# Reading a Binder Interface on Serine Hydroxymethyltransferase, One Edit at a Time

The site studied here sets a mixed chemical problem. Part of the target's surface is greasy, with phenylalanine, methionine, valine and leucine side chains that a binder could cover with nonpolar groups of its own. Set among them are acidic residues, an arginine, a lysine and exposed backbone, all of which call for charge pairing or hydrogen bonds. A binder has to satisfy both kinds of surface at once, with side chains that fit the space between the two proteins.

The target is serine hydroxymethyltransferase from *Fusobacterium*, an enzyme that interconverts serine and glycine; the sequence used may be only one domain of it. The binder is a 91-residue helical miniprotein. Every structure and effect described below comes from computer models, and none has been tested in an experiment.

Target sequence: MKWKNKDNGGDIMIKDLKAQAEKAINEVNFRYSRGMKFFLEDLMAVQVCLNETNYSSFKGYLSNKLQNEKIAVPTWINGKKGFMKKY

Starting binder sequence: MTKEEKARIIFGIIYPVFQLIDKGKDRKKAEKLALKAVERVRDGDKKLAKRIFKKIFKKFMKKKKKAKKLKSRKEKYEFYKEDILEVLEEE

The two are predicted to dock like this:
Amino acid sequence: MKWKNKDNGGDIMIKDLKAQAEKAINEVNFRYSRGMKFFLEDLMAVQVCLNETNYSSFKGYLSNKLQNEKIAVPTWINGKKGFMKKY
Amino acid sequence: MTKEEKARIIFGIIYPVFQLIDKGKDRKKAEKLALKAVERVRDGDKKLAKRIFKKIFKKFMKKKKKAKKLKSRKEKYEFYKEDILEVLEEE
């Protein structure tokens, strides 16, 4: 009985990830002007504290969403992968 | 980076941590990540980042009841903007 929630957690987390990704996109558009660079870690502090989000899956989902919606592009910042606000 | 751009970024980093505390949620990991994010905005200066975080957090606490009546992130930012700019100029 201890493992049933783990099997279903992916579907619940996907719905939560979508909602949290939209909030993160709004933050990107609020905080950053075109050409400004940032790390996804700068956006994730609240998400981690909610304890309901798989950090790695959220990071991957947000990375894809930023690129697919043409909001930001991957860039290198002092040898570490980050993003640059495109639009 | 303009002072306005820094203020928006700093607000965006710190205000969500403040909201977690207001809701009684555990904030330690979020605070740690937020401090690193502020540190990056302030060129890696850890001591400066901690001072800025603490001062701005106090500003949020002082006016929180009025801020709660505002609906949008932008309205809350505009409400606190001058307090944030004041802290950034002192530091």

In the starting model, the binder's helix 1 lay along the target's F30 to M36 stretch. Binder R8 hydrogen-bonded to the backbone of target F30, binder F11 rested against the F30 side chain, and the backbone of binder G12 hydrogen-bonded to target R31. On helix 2, binder R40 formed a salt bridge with target D42. On helix 4, binder R73 paired with target E27, while binder Y77 covered F30. This was the first working design.

## 1. L20A

Step 1 made the edit L20A, near the end of the binder's helix 1. It was predicted to be harmless, with no real change, and the working design stayed as it was. L20 had no lasting contact with the target, and neither did A20. Binder K25 did settle against target L50, but that brought no clear benefit. Trimming a side chain that was not in use probably cost little.

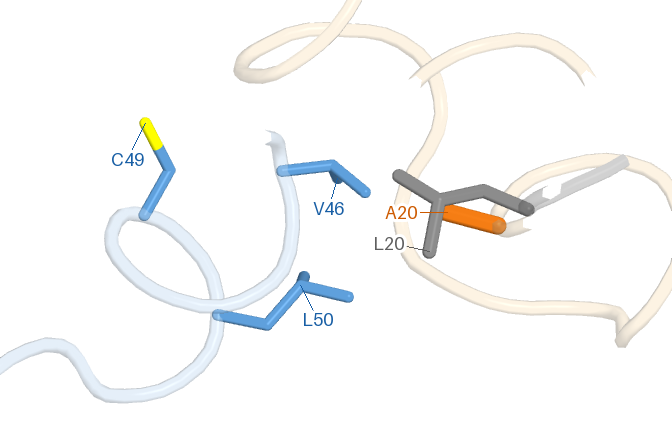
Close-up of L20A, with the old side chain in gray, the new one in orange and the target's V46, C49 and L50 in blue. Throughout, dashed lines are the polar contacts of just the one model drawn; some don't hold up in repeat predictions, and the text doesn't count them.

## 2. A30I

Step 2 made the edit A30I on the binder's helix 2. The computed effect was neutral, so the edit was not carried forward. A30 had not touched the target steadily, whereas the larger I30 reached target V48. Nonpolar against nonpolar is a sensible match, yet this extra contact did not translate into a predicted gain.

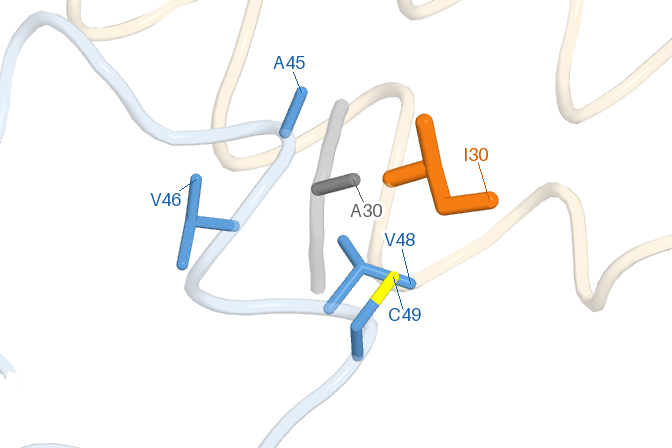
Close-up of A30I beside the target's A45, V46, V48 and C49.

## 3. I13Q + A37D

Step 3 joined I13Q on helix 1 to A37D on helix 2. The pair was predicted to bind worse, and the working design was kept. Binder I13 had only grazed target R31 and D42, and Q13 kept just a slight touch on R31. Binder A37 had rested against target D42; D37 still did, but now with one negative charge facing another. That repulsion is a likely contributor, though the two edits were not tested apart.

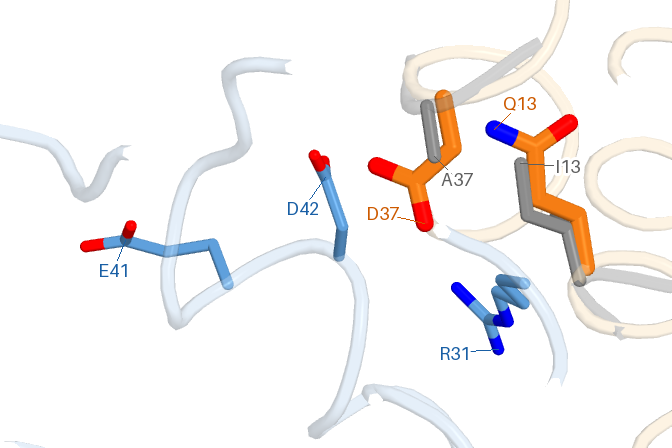
Close-up of I13Q and A37D near the target's R31, E41 and D42.

## 4. P16A

Step 4 made the edit P16A, within the binder's helix 1. The modelled interaction got stronger, and P16A was carried into the working design. P16 had made no lasting contact, and A16 only grazed target M44. The larger change was in the pose, which shifted so that binder L20 met target A45 and binder K25 met target C49. Alanine suits the middle of a helix better than proline does, so the benefit may have come through the helix rather than from direct contact.

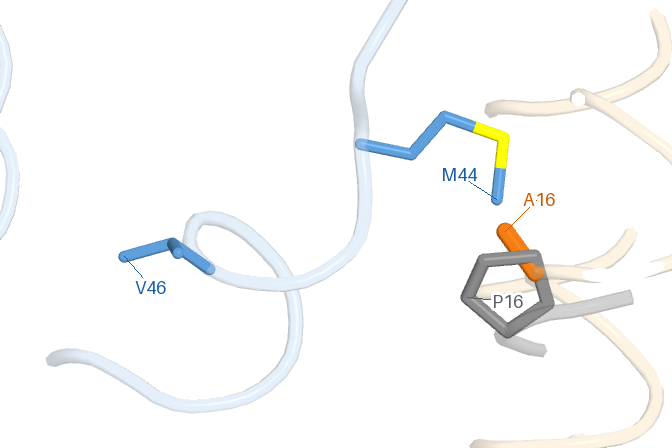
Close-up of P16A near the target's M44 and V46.

## 5. D26G + L33I

Step 5 combined D26G, in the loop after helix 1, with L33I on helix 2. Together they were computed to be unfavorable, and neither was kept. Binder residue 26 brushed target V48 before and after. I33 rested against target M44 and Q47, just as L33 had. The visible loss was elsewhere, where binder K25 let go of target C49. The contacts do not show which edit was responsible.

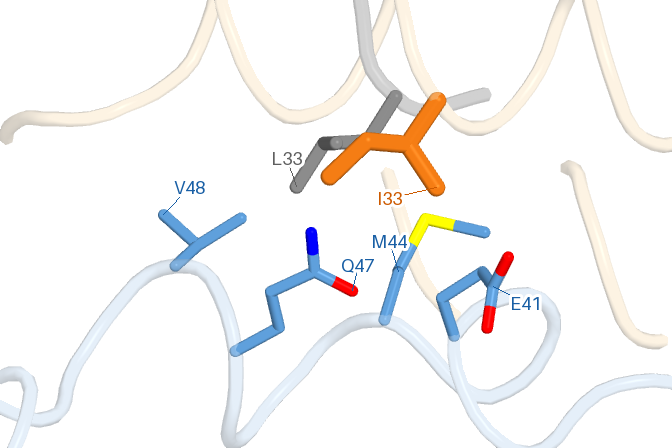
Close-up of L33I near the target's E41, M44, Q47 and V48.

## 6. L33F + R73P

Step 6 paired L33F on helix 2 with R73P on helix 4. The combination was predicted to destabilize the complex strongly, and the working design was left alone. F33 kept touching target Q47 but exchanged M44 for L50. R73 had held a salt bridge to target E27 and lain against F30; P73 only skimmed F30. The pose moved, and binder A34 and A37 lost target M44 and D42. Losing the charge pair with E27 probably hurt, but the share due to each edit is unknown.

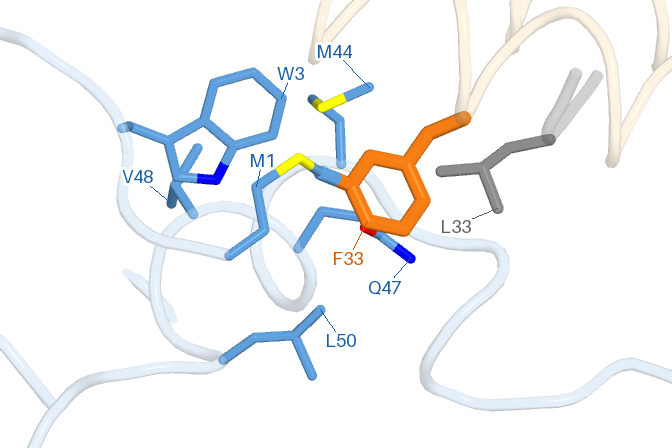
Close-up of L33F near the target's M1, W3, M44, Q47, V48 and L50.

## 7. L20Y + L33Q

Step 7 brought together L20Y on helix 1 and L33Q on helix 2. The pair was predicted to be harmful and was not kept. By this point L20 was in use, touching target A45 and V48; Y20 held on to V48 alone. Q33 still met M44 and gained a hydrogen bond to target Q47. Even so, the pose shifted and binder K25, K29 and A34 lost their contacts with C49, V48 and M44. One new hydrogen bond evidently did not make up for the rest, and the edits cannot be judged separately.

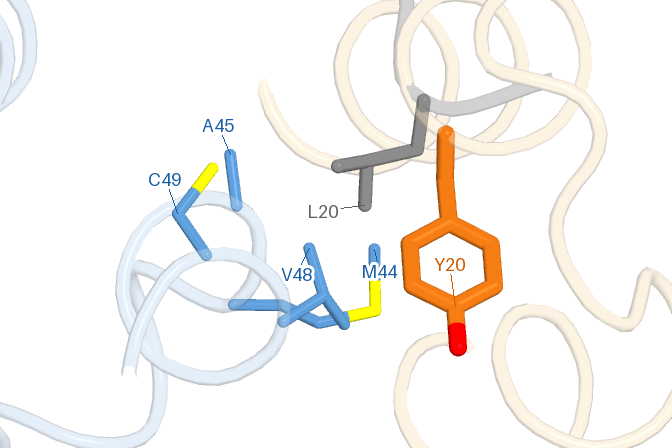
Close-up of L20Y near the target's M44, A45, V48 and C49.

## 8. A34V

Step 8 made the single edit A34V on the binder's helix 2. The modelled interaction got much weaker, and A34 was retained. A34 had sat against target M44, while V34 had no lasting contact at all. The pose shifted too, and binder A37 came away from target D42. Valine is nonpolar like alanine, so the likelier problem is its greater size.

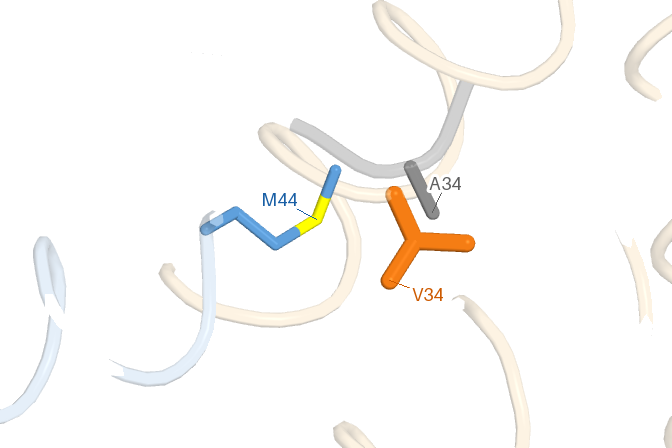
Close-up of A34V near the target's M44.

## 9. F11M + A34L

Step 9 joined F11M on helix 1 to A34L on helix 2. This double edit was predicted to bind far worse, and the working design did not change. F11 had covered target F30, and A34 had touched target M44. With both replaced, the model no longer placed the binder with confidence, so the new contacts cannot be read. The bulk of L34 may have contributed, as V34 was also unfavorable, but the role of M11 stays unresolved.

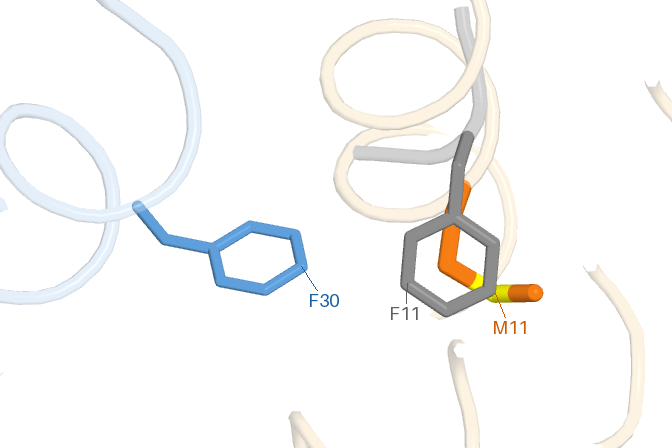
Close-up of F11M near the target's F30.

## 10. E5D + E82P

Step 10 combined E5D, near the start of helix 1, with E82P on helix 4. The pair was predicted to be helpful, and both edits entered the working design. E5 had made a hydrogen bond to target S33 and rested against M36. The shorter D5 kept M36 but lost the bond to S33. Residue 82 had no lasting contact with the target in either form. These contacts do not explain the gain, nor say which edit brought it.

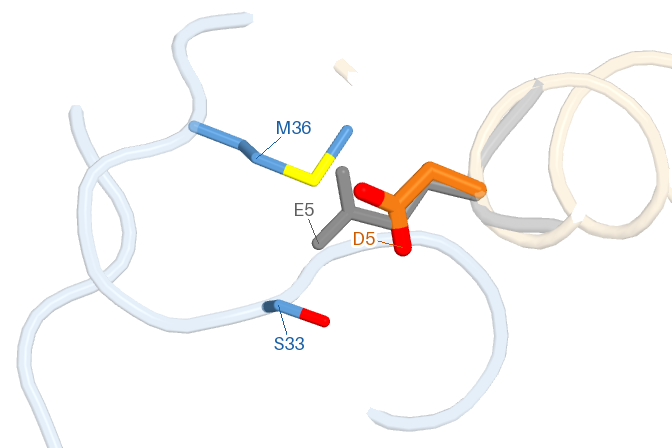
Close-up of E5D near the target's S33 and M36.

## 11. L33V

Step 11 made the edit L33V on helix 2. It was computed to be unfavorable, and L33 stayed. On paper the contacts looked no poorer: L33 had been resting against target Q47, V33 touched both M44 and Q47, and binder I13 also reached M44. The contacts therefore do not account for the result, a reminder that counting neighbors is not the same as judging fit.

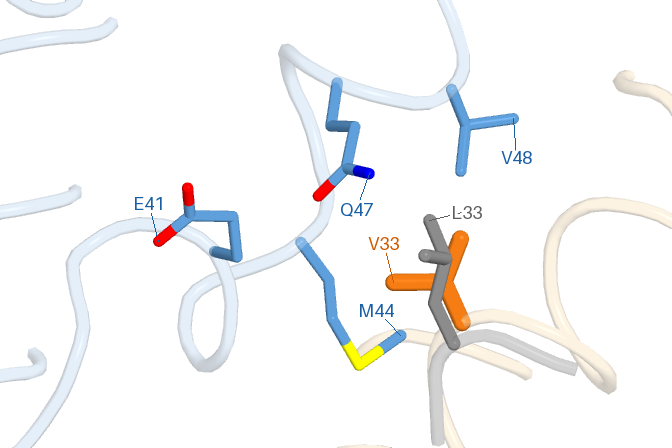
Close-up of L33V near the target's E41, M44, Q47 and V48.

## 12. A16G + R40A

Step 12 paired A16G on helix 1 with R40A on helix 2. The two were predicted to destabilize the complex severely, and the working design was kept. A16 had only grazed target M44. R40 was far busier, lying against target F39 and D42 and forming a salt bridge with D42, although target K80 placed another positive charge nearby. The edited complex had no reliable pose. Losing the salt bridge is a plausible cause, but glycine's flexibility in a helix was not ruled out.

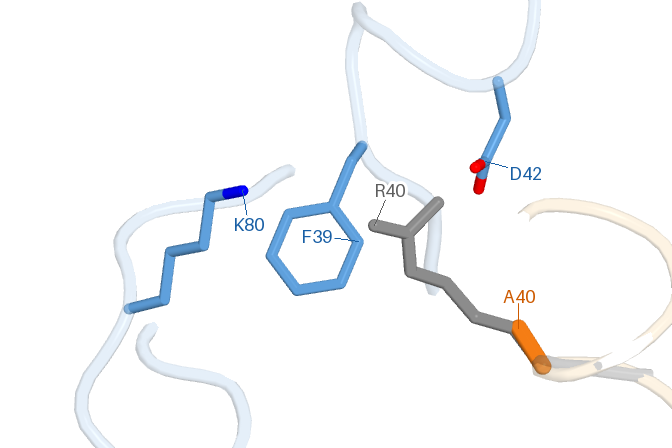
Close-up of R40A, laid onto the earlier design's pose, near the target's F39, D42 and K80.

## 13. M1N + A34G

Step 13 joined M1N, at the binder's first residue, to A34G on helix 2. The modelled interaction became much weaker, and neither edit was kept. M1 had touched target M36 and A34 had touched target M44; N1 and G34 held neither. Both replacements gave up nonpolar contact, which probably mattered, but the pair does not show which loss weighed more.

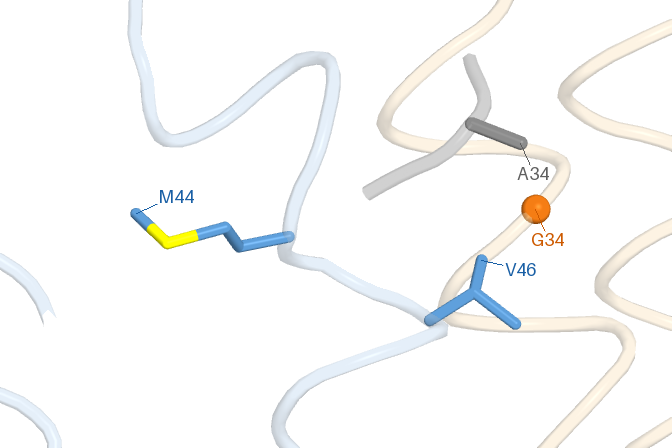
Close-up of A34G near the target's M44 and V46.

## 14. L33R

Step 14 made the edit L33R on helix 2. It was predicted to be strongly harmful, so L33 remained. R33 still lay against target Q47. Around it, binder A16 met M44 and K25 met V48, but binder K29 lost both its hydrogen bond to the backbone of target Q47 and its contact with V48. A likely reason is that a charged side chain had replaced a nonpolar one in a largely greasy area.

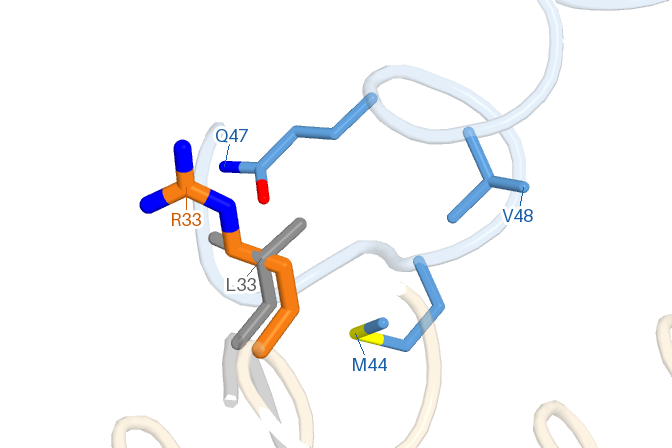
Close-up of L33R near the target's M44, Q47 and V48.

## 15. F11L

Step 15 made the edit F11L on helix 1. The variant was predicted to bind worse, and F11 was kept. L11 still rested against target F30, so contact alone was not the issue. Binder R73 also ended up near target R31, positive beside positive. Leucine lacks the aromatic ring that phenylalanine could set against F30, which may explain part of the loss.

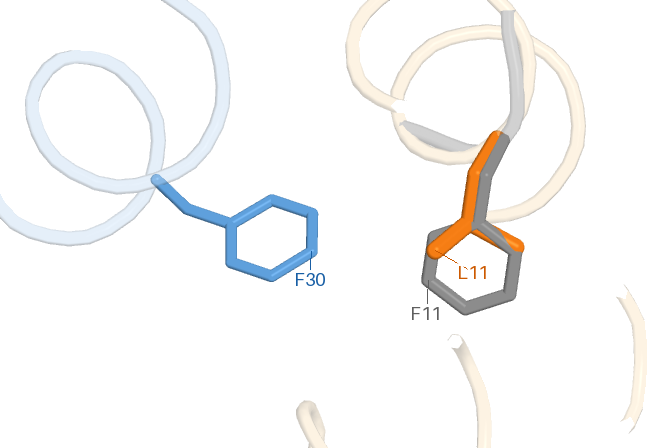
Close-up of F11L near the target's F30.

## 16. R8W

Step 16 made the edit R8W on helix 1. It was computed to be highly unfavorable, and the working design kept R8. That arginine had hydrogen-bonded to the backbone of target F30 and to target S33 while also lying against F30. With W8, the model gave no trustworthy pose. Tryptophan is large and aromatic but cannot match arginine's capacity for several hydrogen bonds, which is probably what this spot needed.

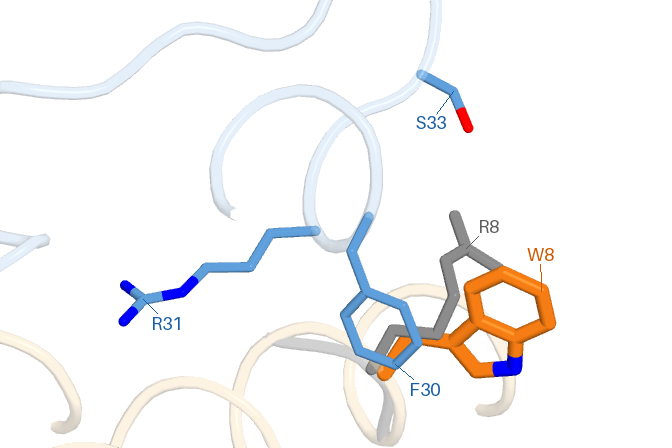
Close-up of R8W, laid onto the earlier design's pose, near the target's F30, R31 and S33.

## 17. G12E + A34F

Step 17 combined G12E on helix 1 with A34F on helix 2. The pair was predicted to be severely harmful and was dropped. The backbone of G12 had hydrogen-bonded to target R31, and A34 had touched target M44. No dependable pose remained afterwards. Both edits put a large side chain where a small one had been, so crowding is a reasonable inference, but the blame cannot be divided.

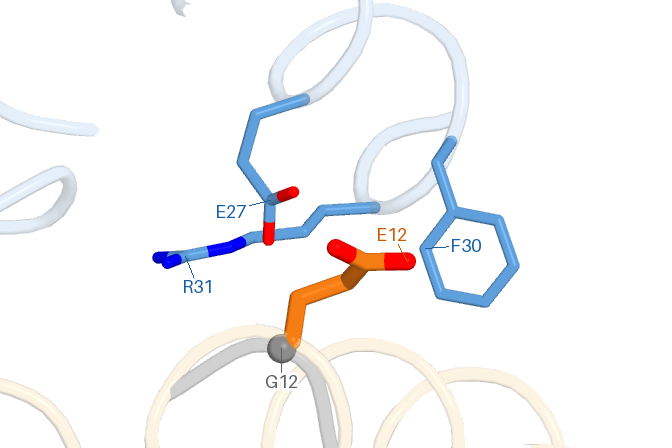
Close-up of G12E, laid onto the earlier design's pose, near the target's E27, F30 and R31.

## 18. V17A + K63R

Step 18 paired V17A on helix 1 with K63R on helix 3. Together they were predicted to stabilize the complex, and both were carried into the working design. Residue 17 grazed target M44 before and after, and residue 63 had no lasting contact either way. Elsewhere, binder R8 gained a hydrogen bond to the backbone of target R31, and binder K29 came to rest against target Q47. Binder K23 no longer crowded the like-charged target K23, while binder M1 lost M36. These indirect changes may account for the gain, but not for each edit's share.

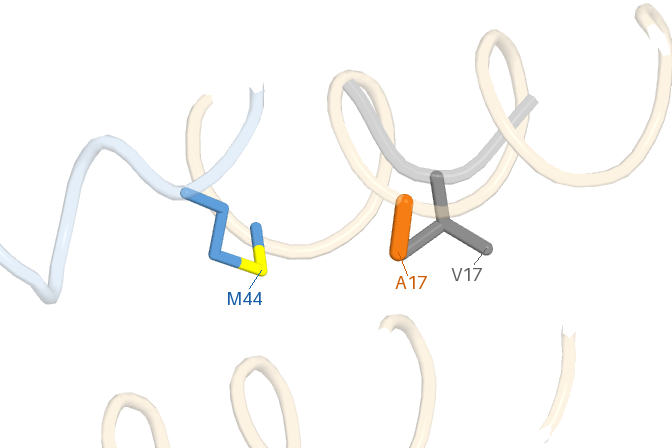
Close-up of V17A near the target's M44.

## 19. L20A + D26S

Step 19 joined L20A on helix 1 to D26S in the following loop. The pair was predicted to be harmful, and the working design stood. L20 had been touching target A45 and V48, and A20 reached neither. S26 lost the slight touch that D26 had on V48. Binder K29 also left target Q47, and the two K23 residues, one on each protein, came close again. L20A had been neutral in step 1, when L20 had no contact to lose, so the setting probably matters, though D26S clouds the comparison.

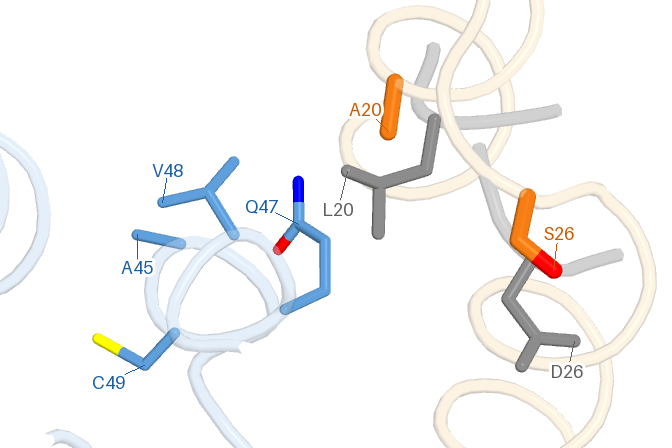
Close-up of L20A and D26S near the target's A45, Q47, V48 and C49.

## The final design

The best design was the one reached in step 18, carrying E5D, P16A, V17A, K63R and E82P. It was predicted to bind far better than the starting binder.

Final binder sequence: MTKEDKARIIFGIIYAAFQLIDKGKDRKKAEKLALKAVERVRDGDKKLAKRIFKKIFKKFMKRKKKAKKLKSRKEKYEFYKPDILEVLEEE

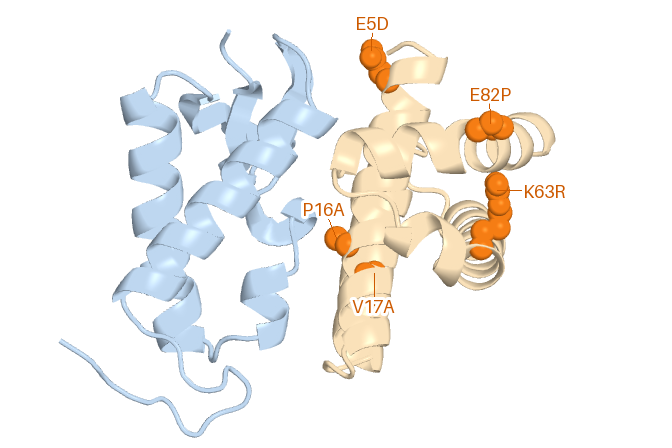
The whole final complex, with the target in pale blue, the binder in pale orange and the side chains that differ from the start shown as orange spheres.

## What this target wants from a binder

Around target F30, the predictions favor an aromatic side chain at binder position 11 and arginine at position 8, where it can hydrogen-bond to the backbone of F30 and R31 and to S33. F11L and R8W, each tested alone, were both unfavorable. Glycine at 12 places its backbone against R31, though its one replacement was tested only alongside another edit.

Around target M44, Q47 and V48, the models favor leucine at position 33. All five replacements fared worse, and valine and arginine did so on their own. Position 34 appears to want alanine: valine alone was strongly unfavorable, and glycine, leucine and phenylalanine failed in pairs. L20 seems useful once it reaches A45 and V48, but that was never isolated.

The acidic residues E27 and D42 suit positive partners, here R73 and R40, although both were removed only in paired edits. A negative charge at position 37, facing D42, is best avoided for the same tentative reason.

Finally, residues with little or no target contact can still matter. P16A was favorable by itself, while the gains that came with E5D + E82P and V17A + K63R cannot be assigned to single edits. The predictions favor keeping the central contacts intact and seeking improvements in the positions that support them.